Designing a nanobody against 5-hydroxyisourate hydrolase

This site on 5-hydroxyisourate hydrolase from Pseudomonadota poses a mixed chemical problem. Leucines and aromatic rings share the surface with histidines, arginines and loop backbone, and a binder has to make up for the water it displaces from each polar group it covers.

The target sequence is: MVTHGLAGGGTGMISLSTHALDTLSGRPMQGLQVVLERFDGESWWEMSAAATNEDGRIREWPELEVSGLTAGRYRLTFDLQAWCQQHDRPVFFPEATLTFELDSSLPHYHIPLLFAGYGFSTYRGS

The starting nanobody is: QVQLQESGGGLVQAGGSLRLSCAASGTLSRVLMMGWYRQAPGKERELVASIFFNGLLVYADSVKGRFTISRDNAKNTVYLQMNSLKPEDTAVYYCAVLVVIEGDPDDFKMYWGQGTQVTVSS

Co-folded model of the target and the binder:
């Protein structure tokens, strides 16, 4: 009797986090709604959505499979309108969407948002 | 640990100029933003000007056209040139530096200077 191994190599094994800072106040952006989507070659599909915690961070995404993310094209959309309205701020950017590629060269990616009202910045953390 | 040393504050007549300087030292892995905030008596601290790692400049509306932020990356120093000063600019000015925490790339921290008083007399 031949015993079969599991089909294919490992799946997922990539994790993703973000960290949002309001640089106008110098404080973390708590309660910022963020949607994570994956591109399938034609359309974007929602993978998860979460809100930043009191430190302005998301490290875990609800309803993602235990194995994490697979290589591919993803985007994060930050709901700046809701956050700005809650904090009595003008809304120039109702959202910020960051599109990026994940691959197996790193086990983890960190894609933060540095919000400045009429501007914002991001970078890939290491 | 990051230490910030501000200098250049003082008393000046309305219409005058001052140049603030802030040198950052210590464990600096990657500087994401350097900036100046101010706090007037009875008011909350507010951003005056900032410069990001990618060149983005942010100014408060009240200082646009009068203040200029610049930096010297080799010296980890940020400057604020303040021209056409008004009594309303009177405040304690704080240098701030946002850095990635070495050894924890998922985190960053804002460090604050002790502040320098700027007083603009009419």
């Amino acid at each position: 009797m031949v015993t079969h191994g599991l089909a294919g190599g490992g799946t997922g094994m990539i994790s993703l986090s973000t960290h949002a800072l309001d640089t106008l106040s110098g404080r973390p952006m708590q309660g910022l709604q963020v949607v994570l989507e994956r591109f399938d070659g034609e359309s974007w599909w929602e993978m998860s959505a979460a809100a930043t915690n009191e430190d302005g961070r998301i490290r875990e995404w609800p309803e993602l499979e235990v194995s994490g993310l697979t290589a591919g094209r993803y985007r994060l959309t930050f709901d700046l309108q809701a956050w700005c309205q809650q904090h009595d701020r003008p809304v120039f950017f109702p959202e910020a969407t960051l599109t990026f590629e994940l691959d197996s060269s790193l086990p983890h990616y960190h894609i933060p948002l540095l919000f400045a009202g009429y501007g914002f910045s991001t970078y890939r953390g290491s | 640990q990051v230490q910030l040393q501000e200098s250049g504050g003082g008393l000046v007549q309305a219409g005058g100029s001052l140049r603030l300087s802030c040198a950052a030292s210590g464990t600096l892995s990657r500087v994401l933003m350097m900036g100046w905030y101010r706090q007037a008596p009875g008011k909350e601290r507010e951003l005056v000007a900032s410069i990001f790692f990618n060149g983005l400049l942010v100014y408060a509306d009240s200082v646009k056209g009068r203040f200029t932020i610049s930096r010297d990356n080799a010296k980890n120093t940020v400057y604020l040139q303040m021209n056409s000063l008004k009594p309303e600019d009177t405040a304690v000015y704080y240098c701030a530096v946002l850095v990635v925490i070495e050894g924890d790339p998922d985190d960053f921290k804002m460090y604050w200077g002790q502040g320098t008083q700027v007083t603009v007399s009419s």

All structures and binding outcomes here are computed predictions, and experiments might show something different. Residues are numbered sequentially along each chain, without an antibody numbering scheme. Every edit is in the binder, and each mutant is made from and compared with the baseline, the best design so far.

V99T+F108M changes two CDR3 residues: Val99 has no steady target contact, while Phe108 lies against target His19, Leu21 and Leu114. Does this pair leave the target bound more firmly? Yes, more firmly, by prediction, and it becomes the baseline. Met108 keeps the His19 and Leu114 contacts, Thr99 makes none, and binder Arg30 gains a hydrogen bond to the target's Arg124 backbone. Flexible methionine may fit better than a rigid ring, though this mutant cannot separate the edits.

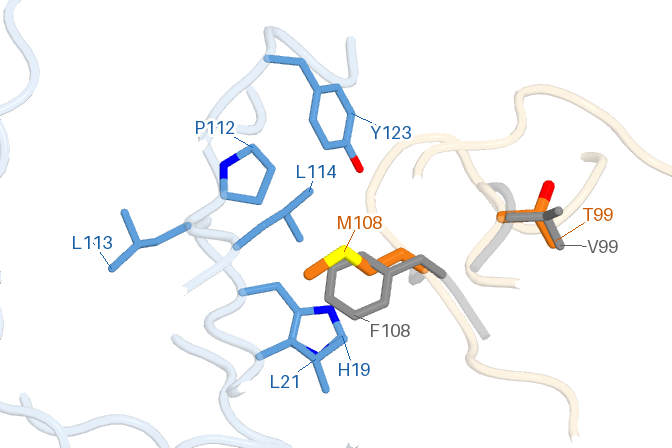
F108M and V99T near target His19, Leu21 and Leu114, with old side chains gray, new ones orange and target residues blue. Dashes in these pictures mark polar contacts in a single prediction; only those that persist from model to model count as bonds in the text.

D107N removes the charge from CDR3 Asp107, which forms a salt bridge with target Arg57. Compared with the baseline, has binding improved? No, predicted binding is on a par, and the baseline stays. Asn107 hydrogen-bonds to Arg57, which may compensate for the lost ion pair.

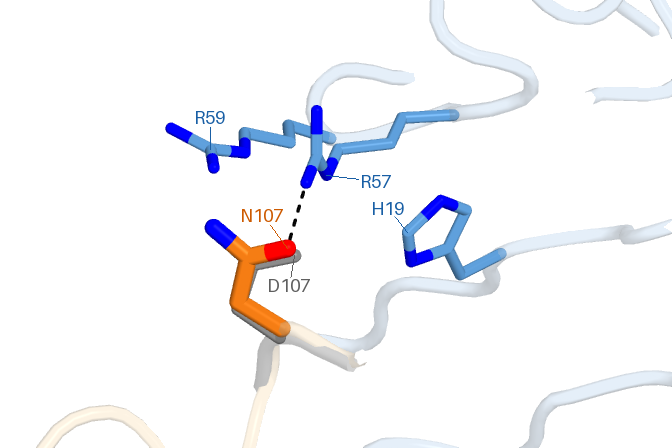
D107N beside target His19, Arg57 and Arg59.

F52H+D107G replaces CDR2 Phe52, which rests on target Thr23 and Leu114, and removes the Asp107 side chain that pairs with Arg57. Does this impair binding? No, modelled binding is left intact, though the edits are not kept. His52 retains only Thr23, Gly107 merely grazes the target, and binder Trp112 leaves target Gly26. The contacts do not explain why these losses are tolerated.

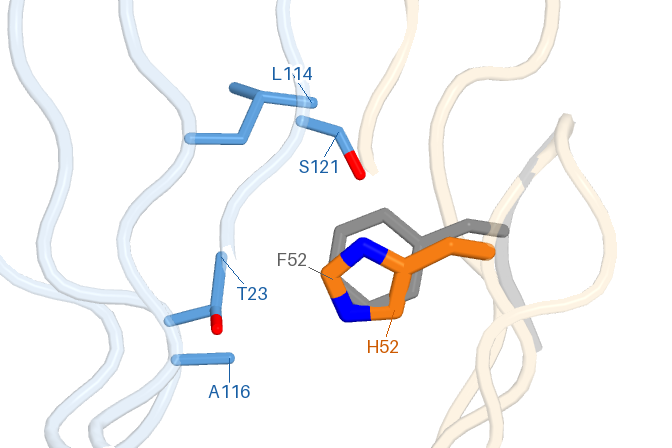
F52H among target Thr23, Leu114, Ala116 and Ser121.

V58L+M108Y enlarges both CDR2 Val58, which brushes target Leu24 and Ala116, and Met108, which contacts target His19 and Leu114. Would this disrupt binding? Yes, predicted binding is severely disrupted. Leu58 only skims Ala116. Tyr108 adds target Leu21 and a hydrogen bond to the His19 backbone, but binder Val100 and Asp106 lose their packing against target Tyr123 and His108, respectively. Accommodating the hydroxyl may displace CDR3, although Leu58 could share the blame.

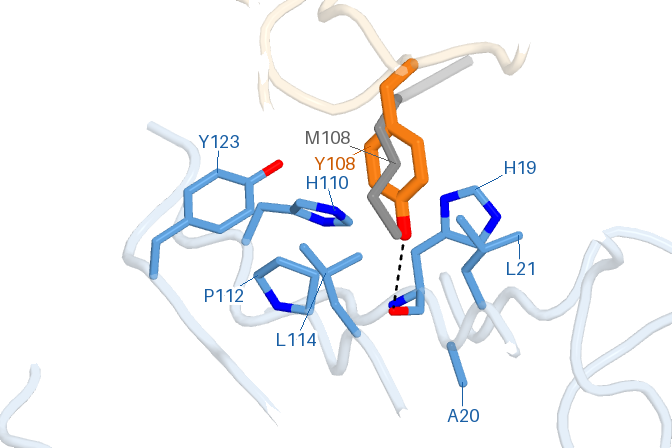
M108Y near target His19, Leu21, Leu114 and Tyr123.

V58F+M108T puts a ring at the lightly engaged Val58 and shortens Met108, the neighbor of target His19 and Leu114. Is the target held more firmly? No, less firmly, in the prediction. Phe58 reaches target Ala116 and Gly119, while Thr108 loses Leu114 and makes only glancing contacts. Threonine may be too short for this space, but its effect is not isolated.

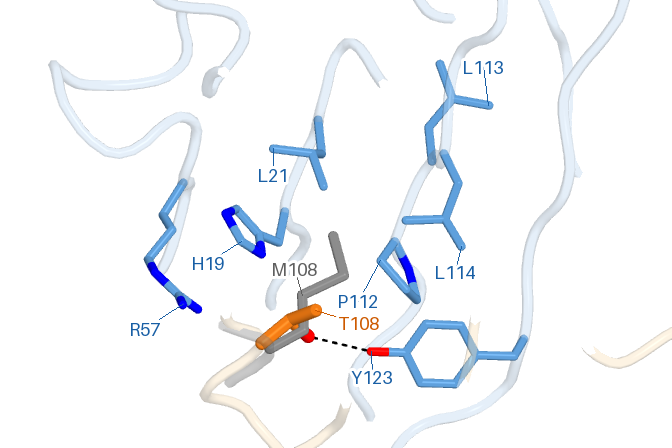
M108T with target His19, Arg57, Leu114 and Tyr123.

L56F+V58R alters two CDR2 residues in faint contact, Leu56 with target Ser121 and Val58 with target Leu24 and Ala116. Does this version bind better than the baseline? No, computed binding declines. Phe56 finds no steady partner, and Arg58 just brushes target Ala116, Tyr118 and Gly119. The pair seems to add bulk and charge without a compensating interaction.

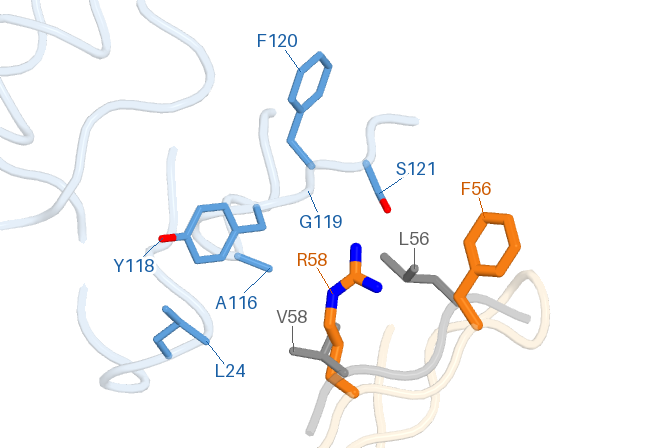
V58R and L56F near target Ala116, Tyr118, Gly119 and Ser121.

F53Y+V58I adds a hydroxyl to CDR2 Phe53, which leans on target Tyr123, and lengthens Val58 near target Leu24 and Ala116. Is binding impaired? Yes, it is predicted to be. Tyr53 trades the Tyr123 contact for a hydrogen bond to the target's Thr122 backbone, and Ile58 settles against Ala116. The new bond may not repay the cost of stripping water from the hydroxyl.

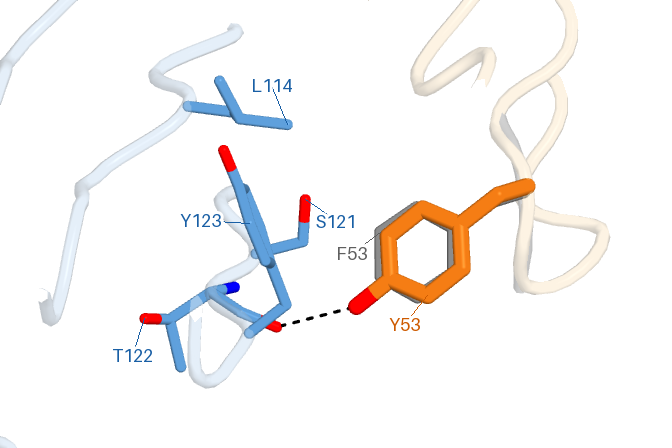
F53Y beside target Ser121, Thr122 and Tyr123.

P105D puts an acid in place of CDR3 Pro105, which sits against the target's last residue, Ser126. Would that disrupt binding? No, it enhances predicted binding, and this mutant becomes the baseline. Asp105 forms a salt bridge with target Arg59, contacts His110 and shares a backbone hydrogen bond with Ser126. The backbone of binder Asp106 now bonds to target Tyr123, although binder Arg30 and Phe53 lose their packing on that residue. Charge pairing probably helps, as may the backbone NH that proline lacks.

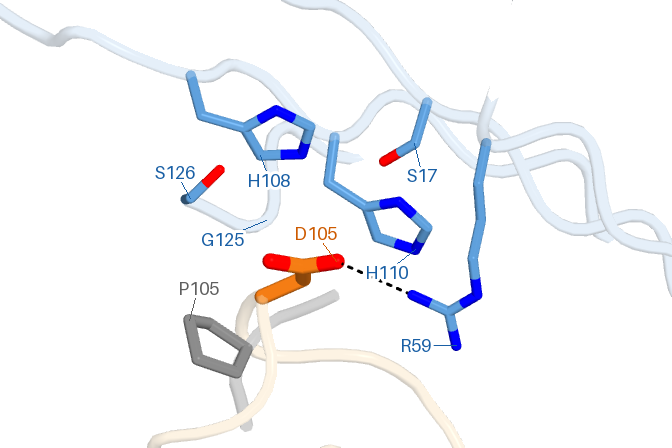
P105D among target Arg59, His108, His110 and Ser126.

L98Y introduces a large polar ring at CDR3 Leu98, which nestles against target Leu21 and Leu114. Does it leave the target more firmly bound? No, the modelled hold is far weaker. Tyr98 keeps both leucines and hydrogen-bonds to target His19, but binder Phe52 loses target Thr23 and Ala116, and binder Val100 loses Tyr123. Despite some gains elsewhere, the ring likely pushes its neighbors out of position.

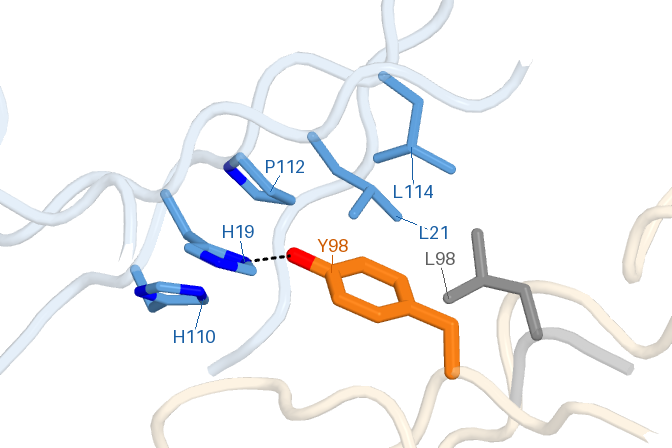
L98Y against target His19, Leu21 and Leu114.

L32V+D106Q shortens CDR1 Leu32, which spans target Leu114 and Tyr123, and neutralizes CDR3 Asp106, which touches target Gly125 and bonds to Tyr123 through its own backbone. Has binding improved over the baseline? No, predicted binding falls sharply. Gln106 preserves those contacts, but Val32 no longer reaches Tyr123, and binder Phe52 loses Leu114. Thinner hydrophobic packing, the missing charge or both could be responsible.

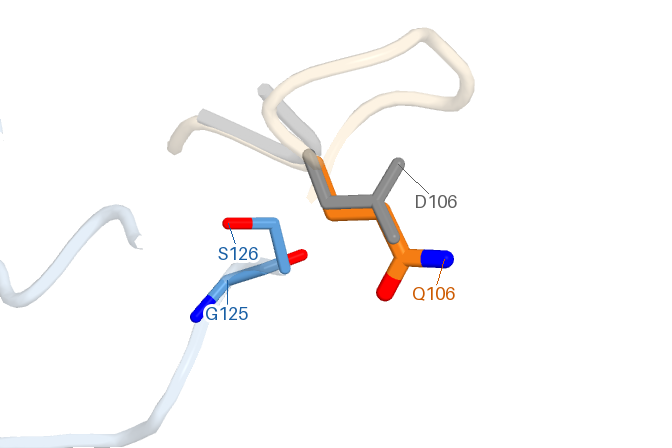
D106Q beside target Gly125 and Ser126.

R30H replaces CDR1 Arg30, now only grazing target Tyr123 and Arg124. Does it impair binding? No, binding is expected to remain intact, and the baseline is unchanged. His30 has no steady contact, which suggests that the arginine contributes little at this stage.

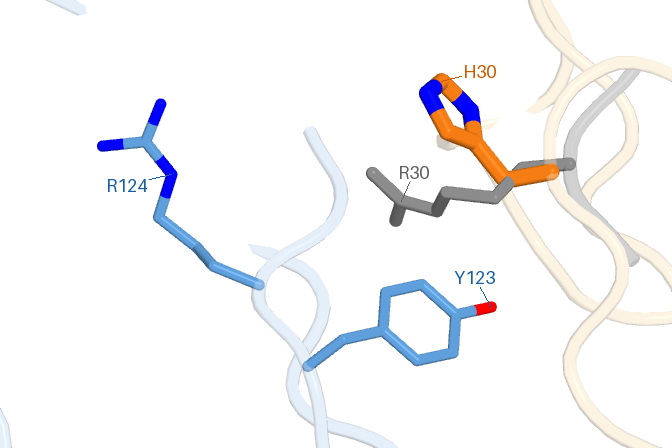
R30H near target Tyr123 and Arg124.

L57I+D105P changes CDR2 Leu57, which has no steady contact, and restores proline at Asp105, the partner of target Arg59, His110 and Ser126. Would binding be disrupted? Yes, according to the prediction. Ile57 remains unengaged, while Pro105 loses the salt bridge and backbone bond. Binder Asp106 and Asp107 also lose hydrogen bonds to target Tyr123 and His19, respectively, so Asp105 may help position the whole acidic stretch.

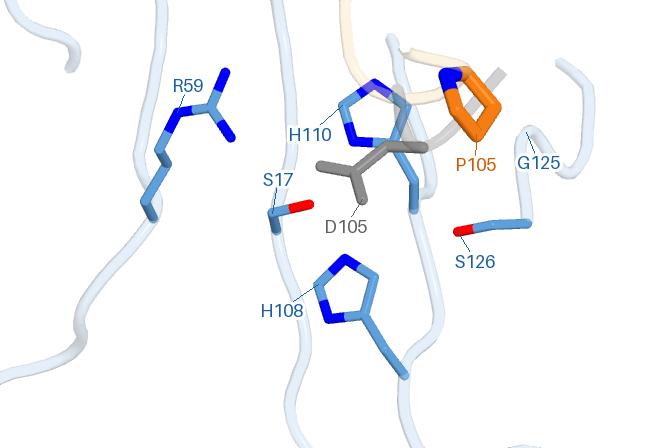
D105P with target Arg59, His110, Gly125 and Ser126.

N54D+L56M changes CDR2 Asn54, now scarcely touching target Ser121, and Leu56, which has no steady partner. Is the target bound more firmly than by the baseline? Yes, the predicted hold is firmer, and both edits are carried forward. Asp54 hydrogen-bonds to Ser121, and Met56 lies along target Gly119 and Phe120. Methionine's unbranched chain may reach a surface that leucine misses, though either edit could supply the gain.

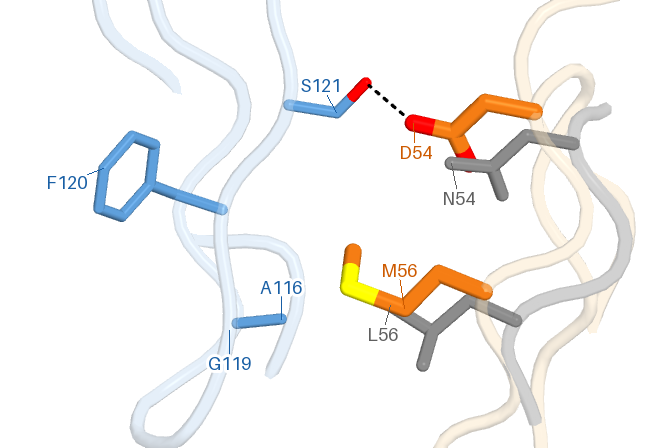
L56M and N54D beside target Gly119, Phe120 and Ser121.

D54N+T99V reverts Asp54, bonded to target Ser121, and Thr99, which lacks a steady contact. Does this version improve binding? No, computed binding is on a par, so the baseline stands. Neither restored residue holds the target, and binder Met56 loses target Phe120. Unless the reversions offset each other, the two methionines are the likelier sources of the gains in their respective pairs.

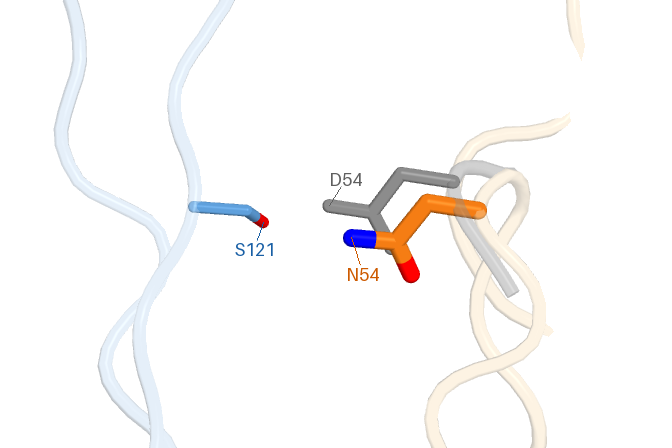
D54N next to target Ser121.

D54N+D105P removes two binder acids: Asp54, at target Ser121, and Asp105, now engaging target Arg59, His108 and His110. Does this impair binding? Yes, modelled binding is impaired. Asn54 keeps the Ser121 bond this time, whereas Pro105 just rests on target Ser126, and binder Asp106 and Asp107 again lose their bonds to Tyr123 and His19. Together with the earlier mutants, this points to position 105.

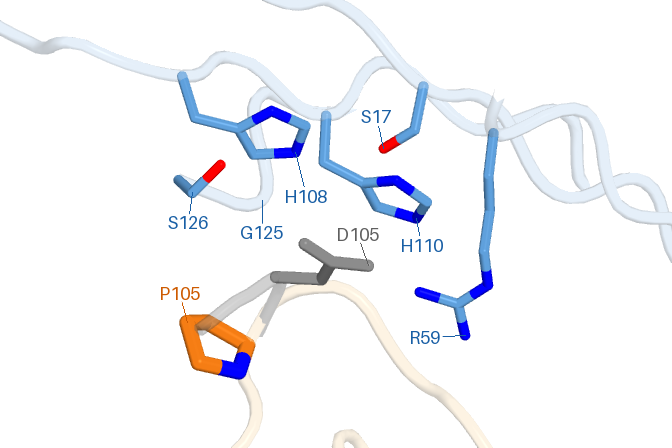
D105P among target Arg59, His108, His110 and Ser126.

V58I alone adds a carbon to Val58, still lightly touching target Leu24 and Ala116. Would it disrupt binding? No, predicted binding looks undisturbed, and valine stays. Ile58 meets Ala116 more fully, without evident benefit. This suggests that F53Y causes the decline in F53Y+V58I, although the baselines differ.

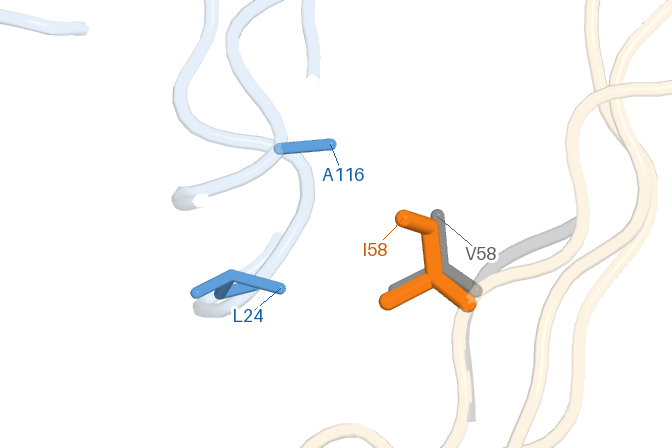
V58I near target Leu24 and Ala116.

F52R+D107T replaces Phe52, on target Thr23 and Leu114, and Asp107, which now bonds to target His19 and His110 as well as Arg57. Does the binder hold on more firmly? No, far less firmly, by prediction. Arg52 trades its packing for a hydrogen bond to target Ser121, Thr107 bonds only to Arg57, and binder Met56 and Val100 lose their contacts. Since F52H+D107G is tolerated on an earlier baseline, a long cation beside nonpolar surface is a plausible cause, though Asp107 may matter more by now.

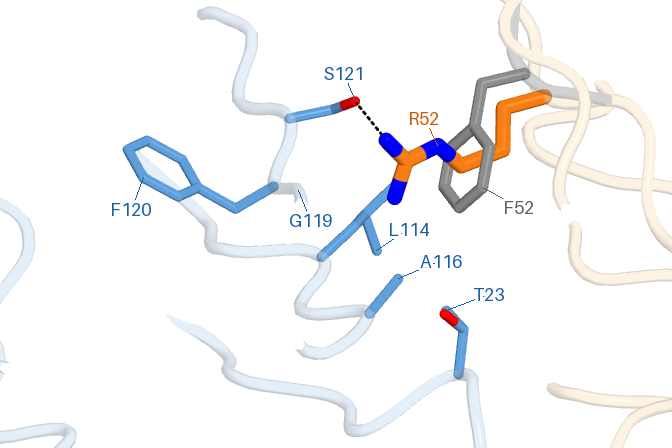
F52R among target Thr23, Leu114, Phe120 and Ser121.

L32E+V100E puts acids at Leu32, which touches target Leu114 and Tyr123, and CDR3 Val100, which also touches Tyr123. Compared with the baseline, is binding better? No, predicted binding declines steeply. Glu32 keeps only Tyr123, Glu100 hydrogen-bonds to target Ser126 instead, and binder Asp105 loses target His108 and His110. Burying carboxylates probably costs more than the new bonds return, and they may also repel the already acidic CDR3.

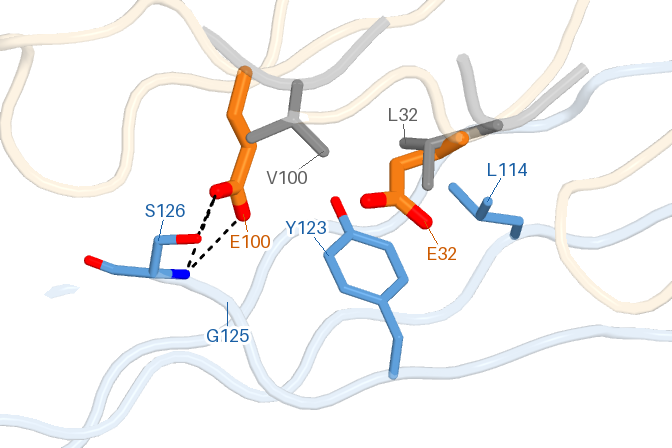
V100E and L32E near target Leu114, Tyr123 and Ser126.

The best design overall is N54D+L56M+V99T+P105D+F108M. It is predicted to bind far better than the starting nanobody, and its interface is modelled with confidence.

Its sequence is: QVQLQESGGGLVQAGGSLRLSCAASGTLSRVLMMGWYRQAPGKERELVASIFFDGMLVYADSVKGRFTISRDNAKNTVYLQMNSLKPEDTAVYYCAVLTVIEGDDDDMKMYWGQGTQVTVSS

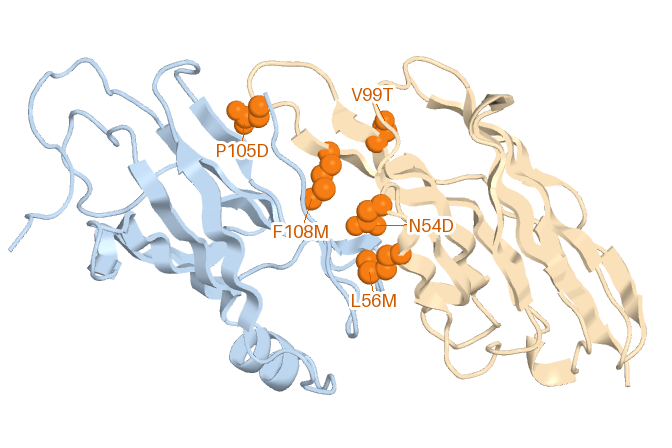
The final complex, with the target pale blue, the binder pale orange and side chains that differ from the start as orange spheres.

What does this target want from a binder? The predictions favor a closely fitted nonpolar center, with binder Leu32, Phe52, Leu98, Val100 and Met108 covering target Leu21, Thr23, Leu114 and Tyr123, and Met56 extending to Gly119 and Phe120. Beside it they favor an acidic CDR3 facing the target's arginines and histidines. Asp105, paired with target Arg59, has the clearest support, while Asp107 tolerates some substitutions on an earlier baseline. Binder Met33, Tyr37, Leu47 and Trp112 hold the target's stretch from Thr23 to Gly26 but are untested.

Binder positions 30, 54 and 99 appear forgiving, and 58 accepts valine or isoleucine. The predictions disfavor proline at 105 and tyrosine at 98. From paired edits, they also caution against tyrosine at 53 or 108, shorter side chains at 32 or 108, and charge at 32, 52, 58 or 100. In these models, a new hydrogen bond seldom makes up for disturbing the nonpolar center.